Designing a minibinder against a bacterial AP2/ERF domain

The site on this bacterial AP2/ERF domain-containing protein posed a mixed chemical problem. Its strands and adjoining loop were rich in arginine and lysine, whose charged tips sit on long, greasy stems, with acidic and aromatic residues close by. A binder had to accommodate all of these on one surface.

Target sequence: MAYRLKYRTKDRSTDYFFSFEQKGREWRAYIEWQPSYNNRATDAHSTHRRSDGNRKYVCWNHPLKSLEEAKKVAALWADNTQKYIRTGQKF

Starting binder, 86 residues: QSYFTIDLNELPGLPASSLEAVALRLARAAGADVDDARRFFAGVSDEEAFDVFFAFVPSLHSRYPGMDWDEDDRILNEAIRRARAR

Modelled complex:
Amino acid sequence: MAYRLKYRTKDRSTDYFFSFEQKGREWRAYIEWQPSYNNRATDAHSTHRRSDGNRKYVCWNHPLKSLEEAKKVAALWADNTQKYIRTGQKF
Amino acid sequence: QSYFTIDLNELPGLPASSLEAVALRLARAAGADVDDARRFFAGVSDEEAFDVFFAFVPSLHSRYPGMDWDEDDRILNEAIRRARAR
Repeated sequence: MAYRLKYRTKDRSTDYFFSFEQKGREWRAYIEWQPSYNNRATDAHSTHRRSDGNRKYVCWNHPLKSLEEAKKVAALWADNTQKYIRTGQKF
Repeated sequence: QSYFTIDLNELPGLPASSLEAVALRLARAAGADVDDARRFFAGVSDEEAFDVFFAFVPSLHSRYPGMDWDEDDRILNEAIRRARAR
């Protein structure tokens, strides 16, 4: 079962689209759409993403144990990503 | 005030005609070509409809960055309200 939502970044510059899926005991926030990185580095470490086939999901510093935690982390990731795209500031 | 989310879980239950209607309203609000939006949904089944919708809507944000994002949210929230009332 997948939950889908749209998140508007704090700077109100764009929306991000996520699907949340439970995988075993943890949840994943799949990035269904995000703005282009433009000329910023896109490697997994710079962007905090992991691959699952052709899909990417948010990689954070701890497992996501609930849907609500996954939603919070996705929002933080989106805001940090938008700042990274805008300024180059890594997170 | 900081974070804004719209939970889209109610929309997968809508038929293709309803999701197309919402997409056409979003396209109109963005200033997009409404006929192109109609073609995007041509022949789309009820089973495919939400995936097509979910592909279409983010593309408007890319192509029309000056769109009224609050109007976008109002259109989506109305669609959710209608889906819940079924």

The starting binder ran a short strand alongside the target's Arg4 to Arg8 and laid its third and fourth helices against the neighbouring side chains. All structures and outcomes here were computed, and none was measured.

1. The first variant put methionine in place of the binder's Asn9 and serine in place of Trp69. Asn9 had touched the target's Tyr3 and hydrogen-bonded to its Arg4 backbone, while Trp69, in helix 4, had covered target Arg8 and Ser13 to Asp15. Predicted binding was essentially unchanged, and neither edit was kept. Met9 retained only the Tyr3 contact, and Ser69 added a hydrogen bond to Arg8 but gave up the rest of that patch.

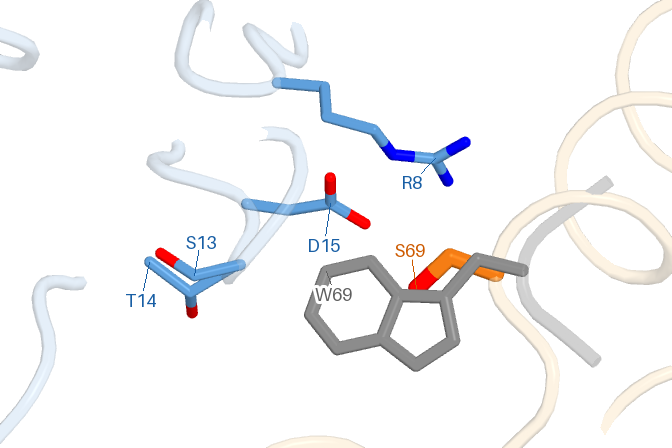
Serine in place of Trp69 near target Arg8, Ser13, Thr14 and Asp15, with the old side chain gray, the new one orange and target residues blue. Only one of the repeated predictions is pictured each time, with dashes for its possible hydrogen bonds; some don't hold up in repeat predictions, and the text doesn't count them.

2. Threonine went in place of Leu8, a binder loop residue that paired with the backbone of target Arg4 and leaned on Arg4 and Leu5. This was predicted to weaken binding, and leucine stayed. No reliable pose emerged, so I can only suspect that a short, polar side chain supported this stretch poorly.

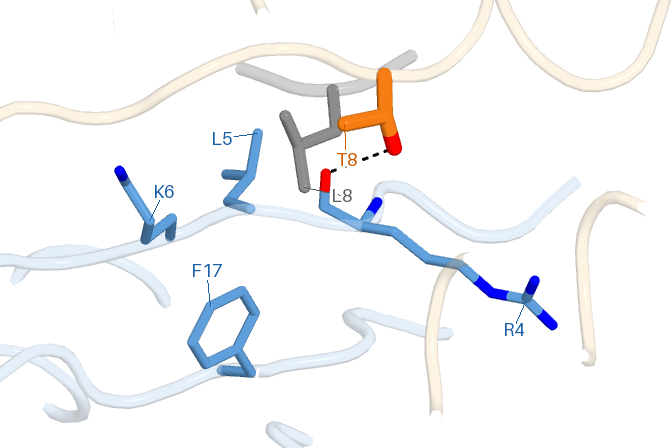
Threonine in place of Leu8, with target Arg4, Leu5, Lys6 and Phe17.

3. Helix 4 received glutamate in place of Trp69 and tyrosine in place of Asp73, which had formed salt bridges with target Lys6 and Arg8. Binding was predicted to stay about level, so the starting design stood. Glu69 and the binder's Asp72 now paired with Arg8, while Tyr73 only grazed it. New salt bridges may simply have offset the lost ones.

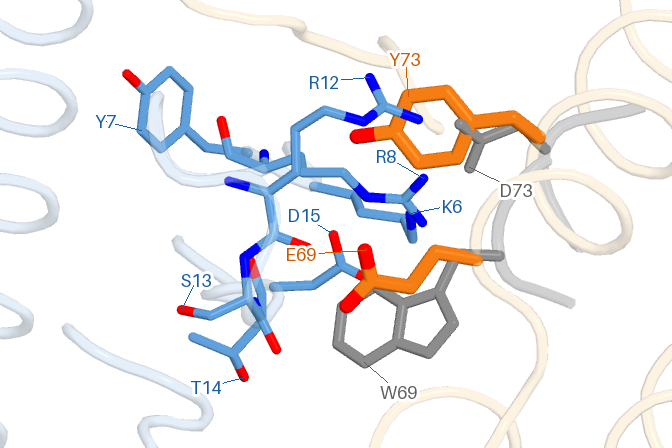
Glutamate in place of Trp69 and tyrosine in place of Asp73, with target Lys6, Arg8 and Arg12 to Asp15.

4. In the binder's strand, glutamate went in place of Asp7, which had only brushed target Arg4, Leu5 and Lys71. The edit was predicted to strengthen binding, and this became the best design so far. Glu7 formed a salt bridge with Lys71 on the target's helix, probably because the extra methylene brought its charge within reach.

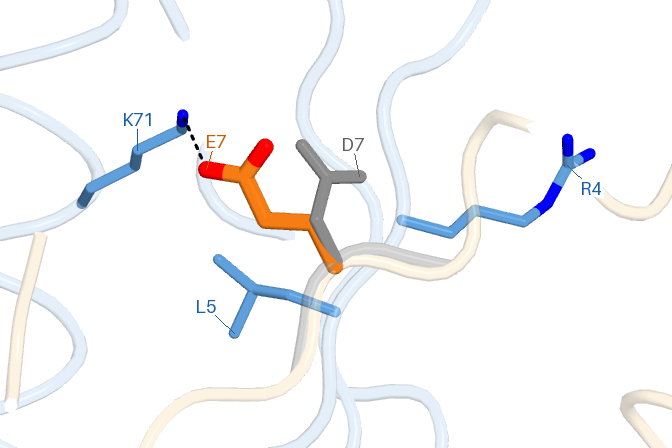
Glutamate in place of Asp7, with target Arg4, Leu5 and Lys71.

5. With Glu7 present, threonine was again tried in place of Leu8, which here paired with the target's Arg4 backbone and touched Leu5. Predicted binding weakened sharply, and the edit was dropped. The complex again could not be placed with confidence, suggesting that leucine's side chain mattered alongside its backbone bond.

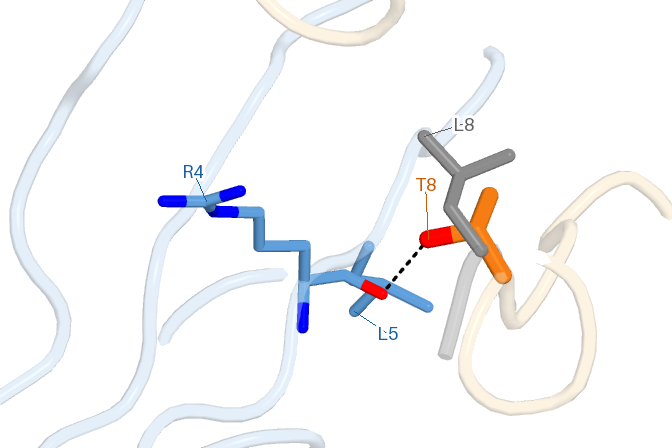
Threonine in place of Leu8, with target Arg4 and Leu5.

6. The strand next took tyrosine in place of Ile6, which paired with the backbone of target Lys6 and lay against it, and tryptophan in place of Glu7, the partner of target Lys71. Together they were predicted to weaken binding and were discarded. Trp7 reached target Tyr3, Leu5, Leu67 and Lys71, but the salt bridge vanished, as did the backbone bonds from binder positions 4 and 6. The added bulk probably disturbed the strand pairing, though neither edit can be singled out.

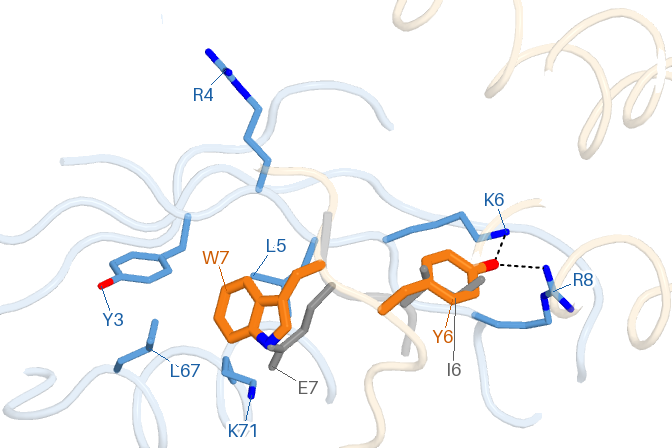
Tyrosine in place of Ile6 and tryptophan in place of Glu7, with target Tyr3, Leu5, Lys6, Leu67 and Lys71.

7. Helix 3 took leucine in place of Pro58 and tyrosine in place of His61. Both old residues had touched target Phe17 and Trp33, and His61 also met Asp15. The pair was predicted to strengthen binding and joined the best design so far. Leu58 extended to target Glu32, Tyr61 hydrogen-bonded to Lys6 and Asp15, and the binder's Ser62 bonded to Trp33. Removing a helical proline and adding a hydroxyl-tipped ring could each have helped.

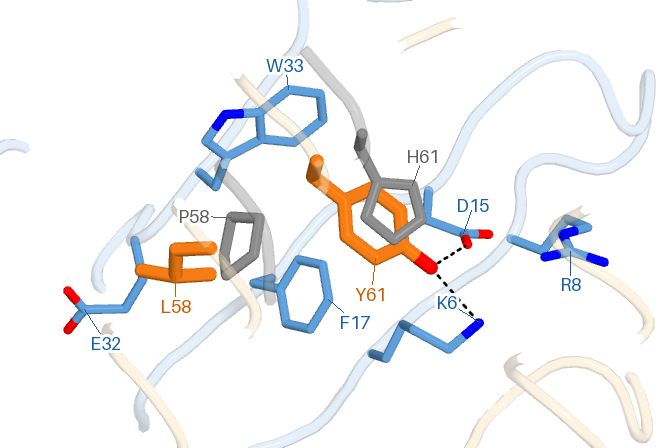
Leucine in place of Pro58 and tyrosine in place of His61, with target Lys6, Asp15, Phe17, Glu32 and Trp33.

8. Leucine was then put in place of Tyr61, which bonded to target Lys6 and Asp15 and rested on Phe17 and Trp33. Weaker binding was predicted, so tyrosine remained. Leu61 kept the contacts with both rings but lost the polar ones, implying that this pocket wanted more than a hydrophobic filler.

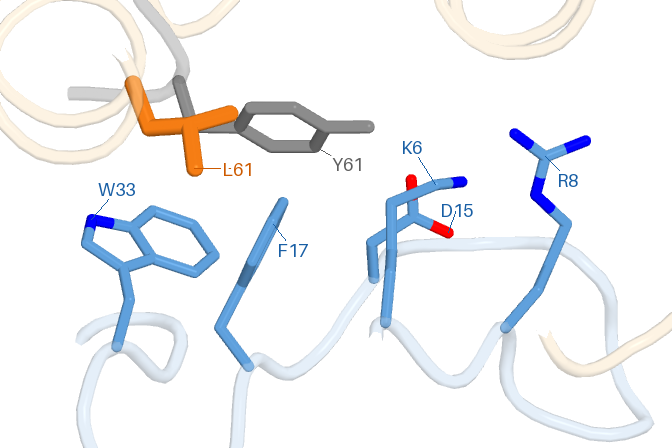
Leucine in place of Tyr61, with target Lys6, Asp15, Phe17 and Trp33.

9. Methionine went in place of Leu58, which sat against target Phe17, Glu32 and Trp33. This was predicted to weaken binding and was not retained. Met58 touched the same residues, so the contacts do not explain the loss.

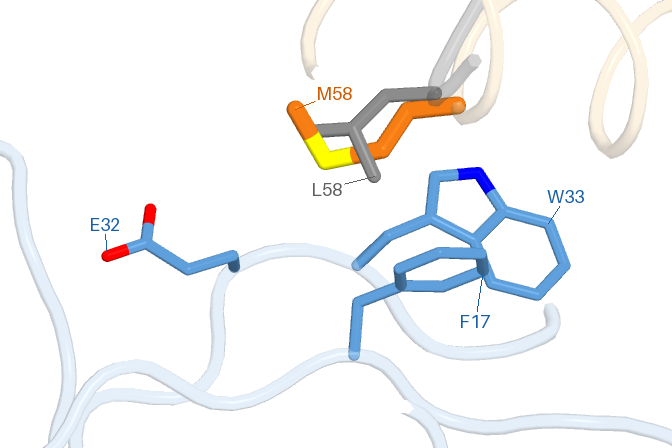
Methionine in place of Leu58, with target Phe17, Glu32 and Trp33.

10. Earlier in helix 3, threonine went in place of Phe50, whose ring lay against target Arg4. Predicted binding weakened, and Phe50 was kept. Thr50 scarcely reached the arginine, presumably lacking the broad face that lets an aromatic ring cover such a side chain.

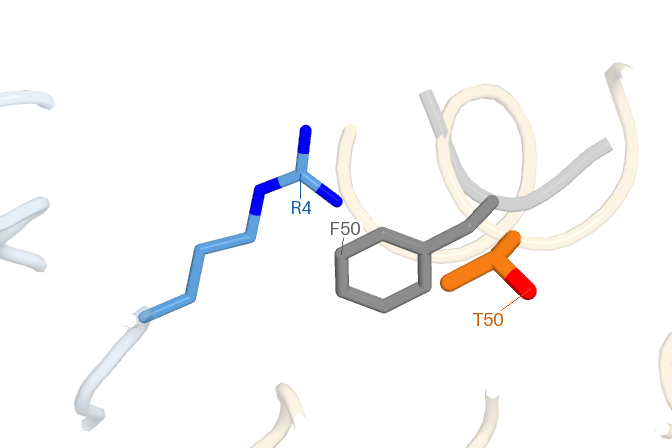
Threonine in place of Phe50, with target Arg4.

11. One turn along, methionine went in place of Phe54, which spanned target Arg4, Phe17 and Glu32. The variant was predicted to weaken binding greatly and was set aside. It gave no dependable pose to inspect, but a flexible chain may have been a poor substitute for a rigid ring between those residues.

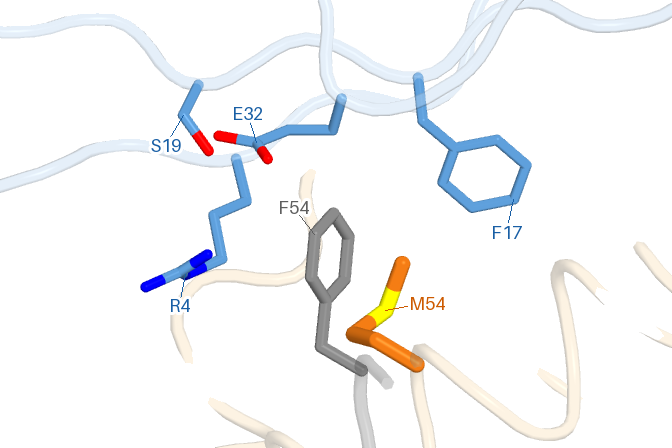
Methionine in place of Phe54, with target Arg4, Phe17, Ser19 and Glu32.

12. Leucine was tried in place of Trp69, whose only steady contact by now was a backbone hydrogen bond to target Arg8. This was predicted to strengthen binding greatly, making it the best design so far. Leu69 kept the bond and also nestled against target Arg8 and Thr14. The smaller hydrophobic side chain apparently fitted where the indole no longer settled.

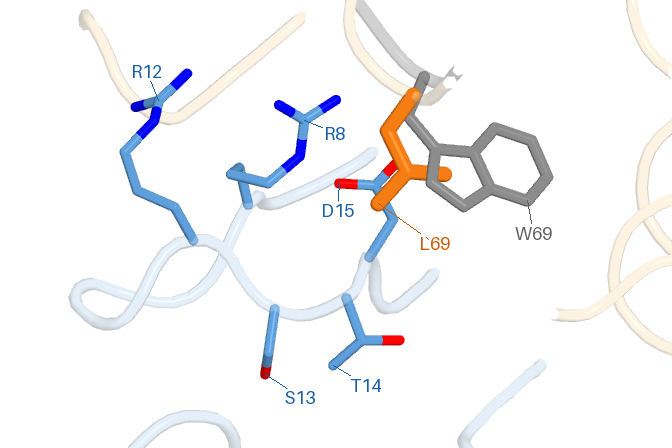
Leucine in place of Trp69, with target Arg8 and Arg12 to Asp15.

13. Arginine went in place of Phe4, a binder loop residue that touched target Tyr7, Arg8 and Lys10 and paired with the Arg8 backbone. Predicted binding hardly moved, and Phe4 stayed. The arginine preserved the pairing, hydrogen-bonded to Tyr7 and formed a salt bridge with target Asp79, perhaps just compensating for the lost ring.

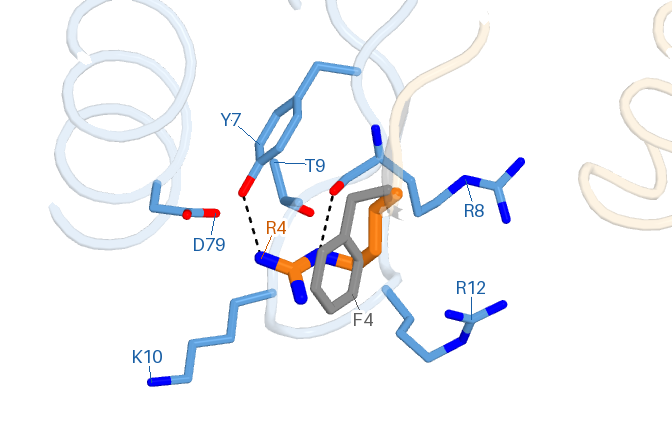
Arginine in place of Phe4, with target Tyr7, Arg8, Lys10 and Asp79.

14. Leucine in place of Phe50, the cover for target Arg4, was combined with serine in place of Tyr61, which met target Asp15, Phe17 and Trp33. Much weaker binding was predicted, and both edits were rejected. Leu50 made no lasting target contact, and Ser61 touched only Phe17. Their shares cannot be separated, but both removed rings whose earlier replacement had been costly.

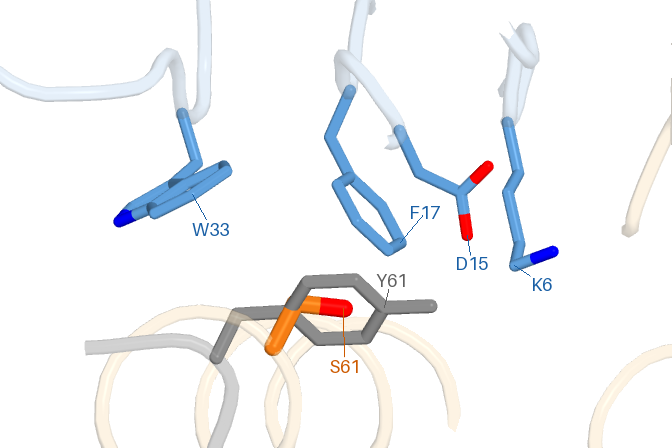
Serine in place of Tyr61, with target Lys6, Asp15, Phe17 and Trp33.

15. Glycine went in place of the binder's Ser2, a loop residue with no persistent target contact. It was predicted to weaken binding and was not carried forward. The Gly2 backbone bonded to target Tyr7, and the pairing with target Arg8 passed from the binder's Phe4 to its Tyr3. Extra flexibility may have let this segment slip into a poorer register.

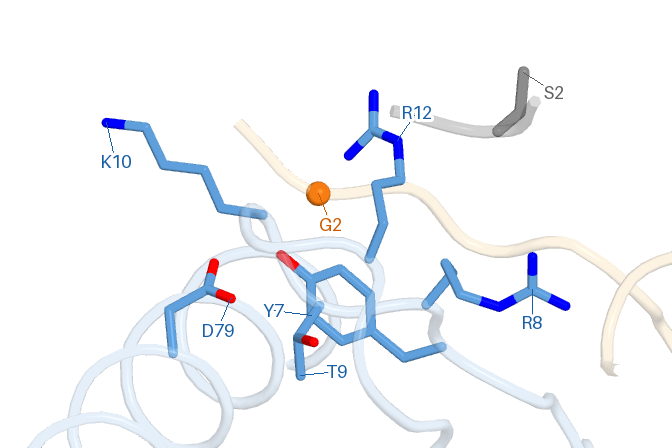
Glycine in place of Ser2, with the old binder laid onto the new pose near target Tyr7, Arg8 and Lys10.

16. Alanine was put in place of Leu69, which lay against target Arg8 and Thr14. Predicted binding weakened steeply, so leucine was retained. Ala69 held only the backbone bond to Arg8, its methyl group probably being too small to fill the space.

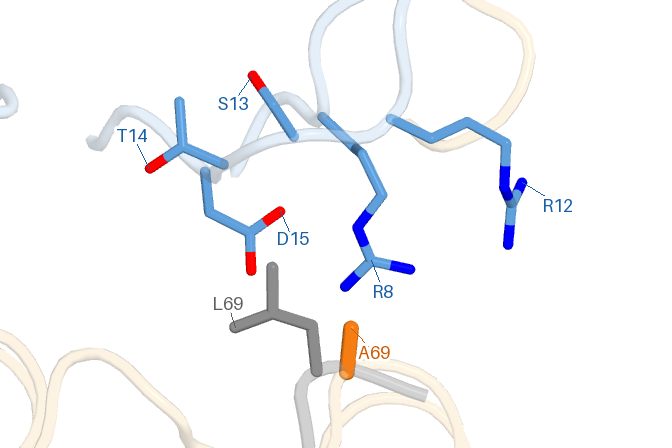
Alanine in place of Leu69, with target Arg8 and Arg12 to Asp15.

17. Arginine was also tried in place of Leu69, beside target Arg8 and Thr14. The edit was predicted to weaken binding and was not adopted. Arg69 kept the backbone bond and gained a salt bridge with target Asp15, but leucine's side-chain contacts disappeared, as did that between the binder's Leu76 and target Lys6. The ion pair apparently did not repay the lost packing.

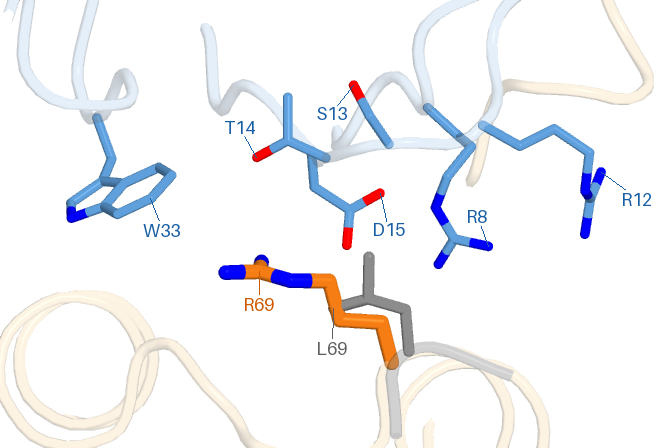
Arginine in place of Leu69, with target Arg8, Thr14, Asp15 and Trp33.

The best design overall was variant 12, carrying Glu7, Leu58, Tyr61 and Leu69. It was predicted to bind far more strongly than the starting design, with a confidently modelled interface.

Final binder: QSYFTIELNELPGLPASSLEAVALRLARAAGADVDDARRFFAGVSDEEAFDVFFAFVLSLYSRYPGMDLDEDDRILNEAIRRARAR

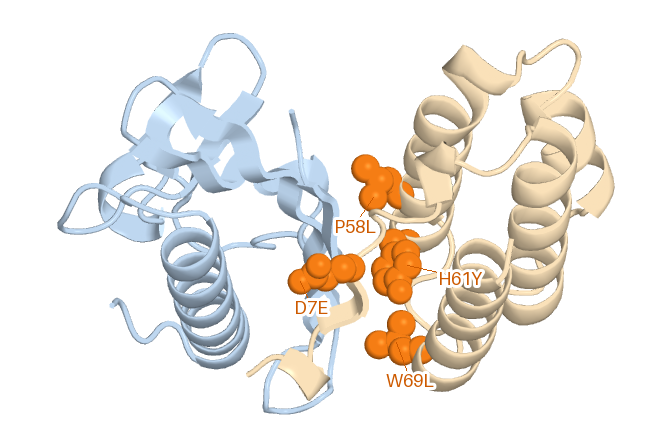
The whole final complex, with the target pale blue, the binder pale orange and side chains that differ from the start as orange spheres.

For this target, the predictions favored backbone pairing from binder positions 4, 6 and 8 to target Arg8, Lys6 and Arg4, with leucine at 8 and a glutamate at 7 long enough to reach target Lys71. In helix 3 they favored phenylalanines at 50 and 54 over target Arg4, leucine at 58 against Phe17 and Trp33, and tyrosine at 61 to meet both those rings and Asp15. With that helix in place, position 69 did best with a medium-sized hydrophobic side chain against target Arg8 and Thr14. The binder's Asp51, Asp70 and Asp73 supplied further salt bridges, though none was tested alone.

The predictions argued against threonine at 8, glycine at 2, paired bulky aromatics at 6 and 7, methionine at 58, and giving up the rings at 50, 54 or 61. Despite the site's many charges, a new salt bridge brought no predicted gain where it came at the cost of existing packing.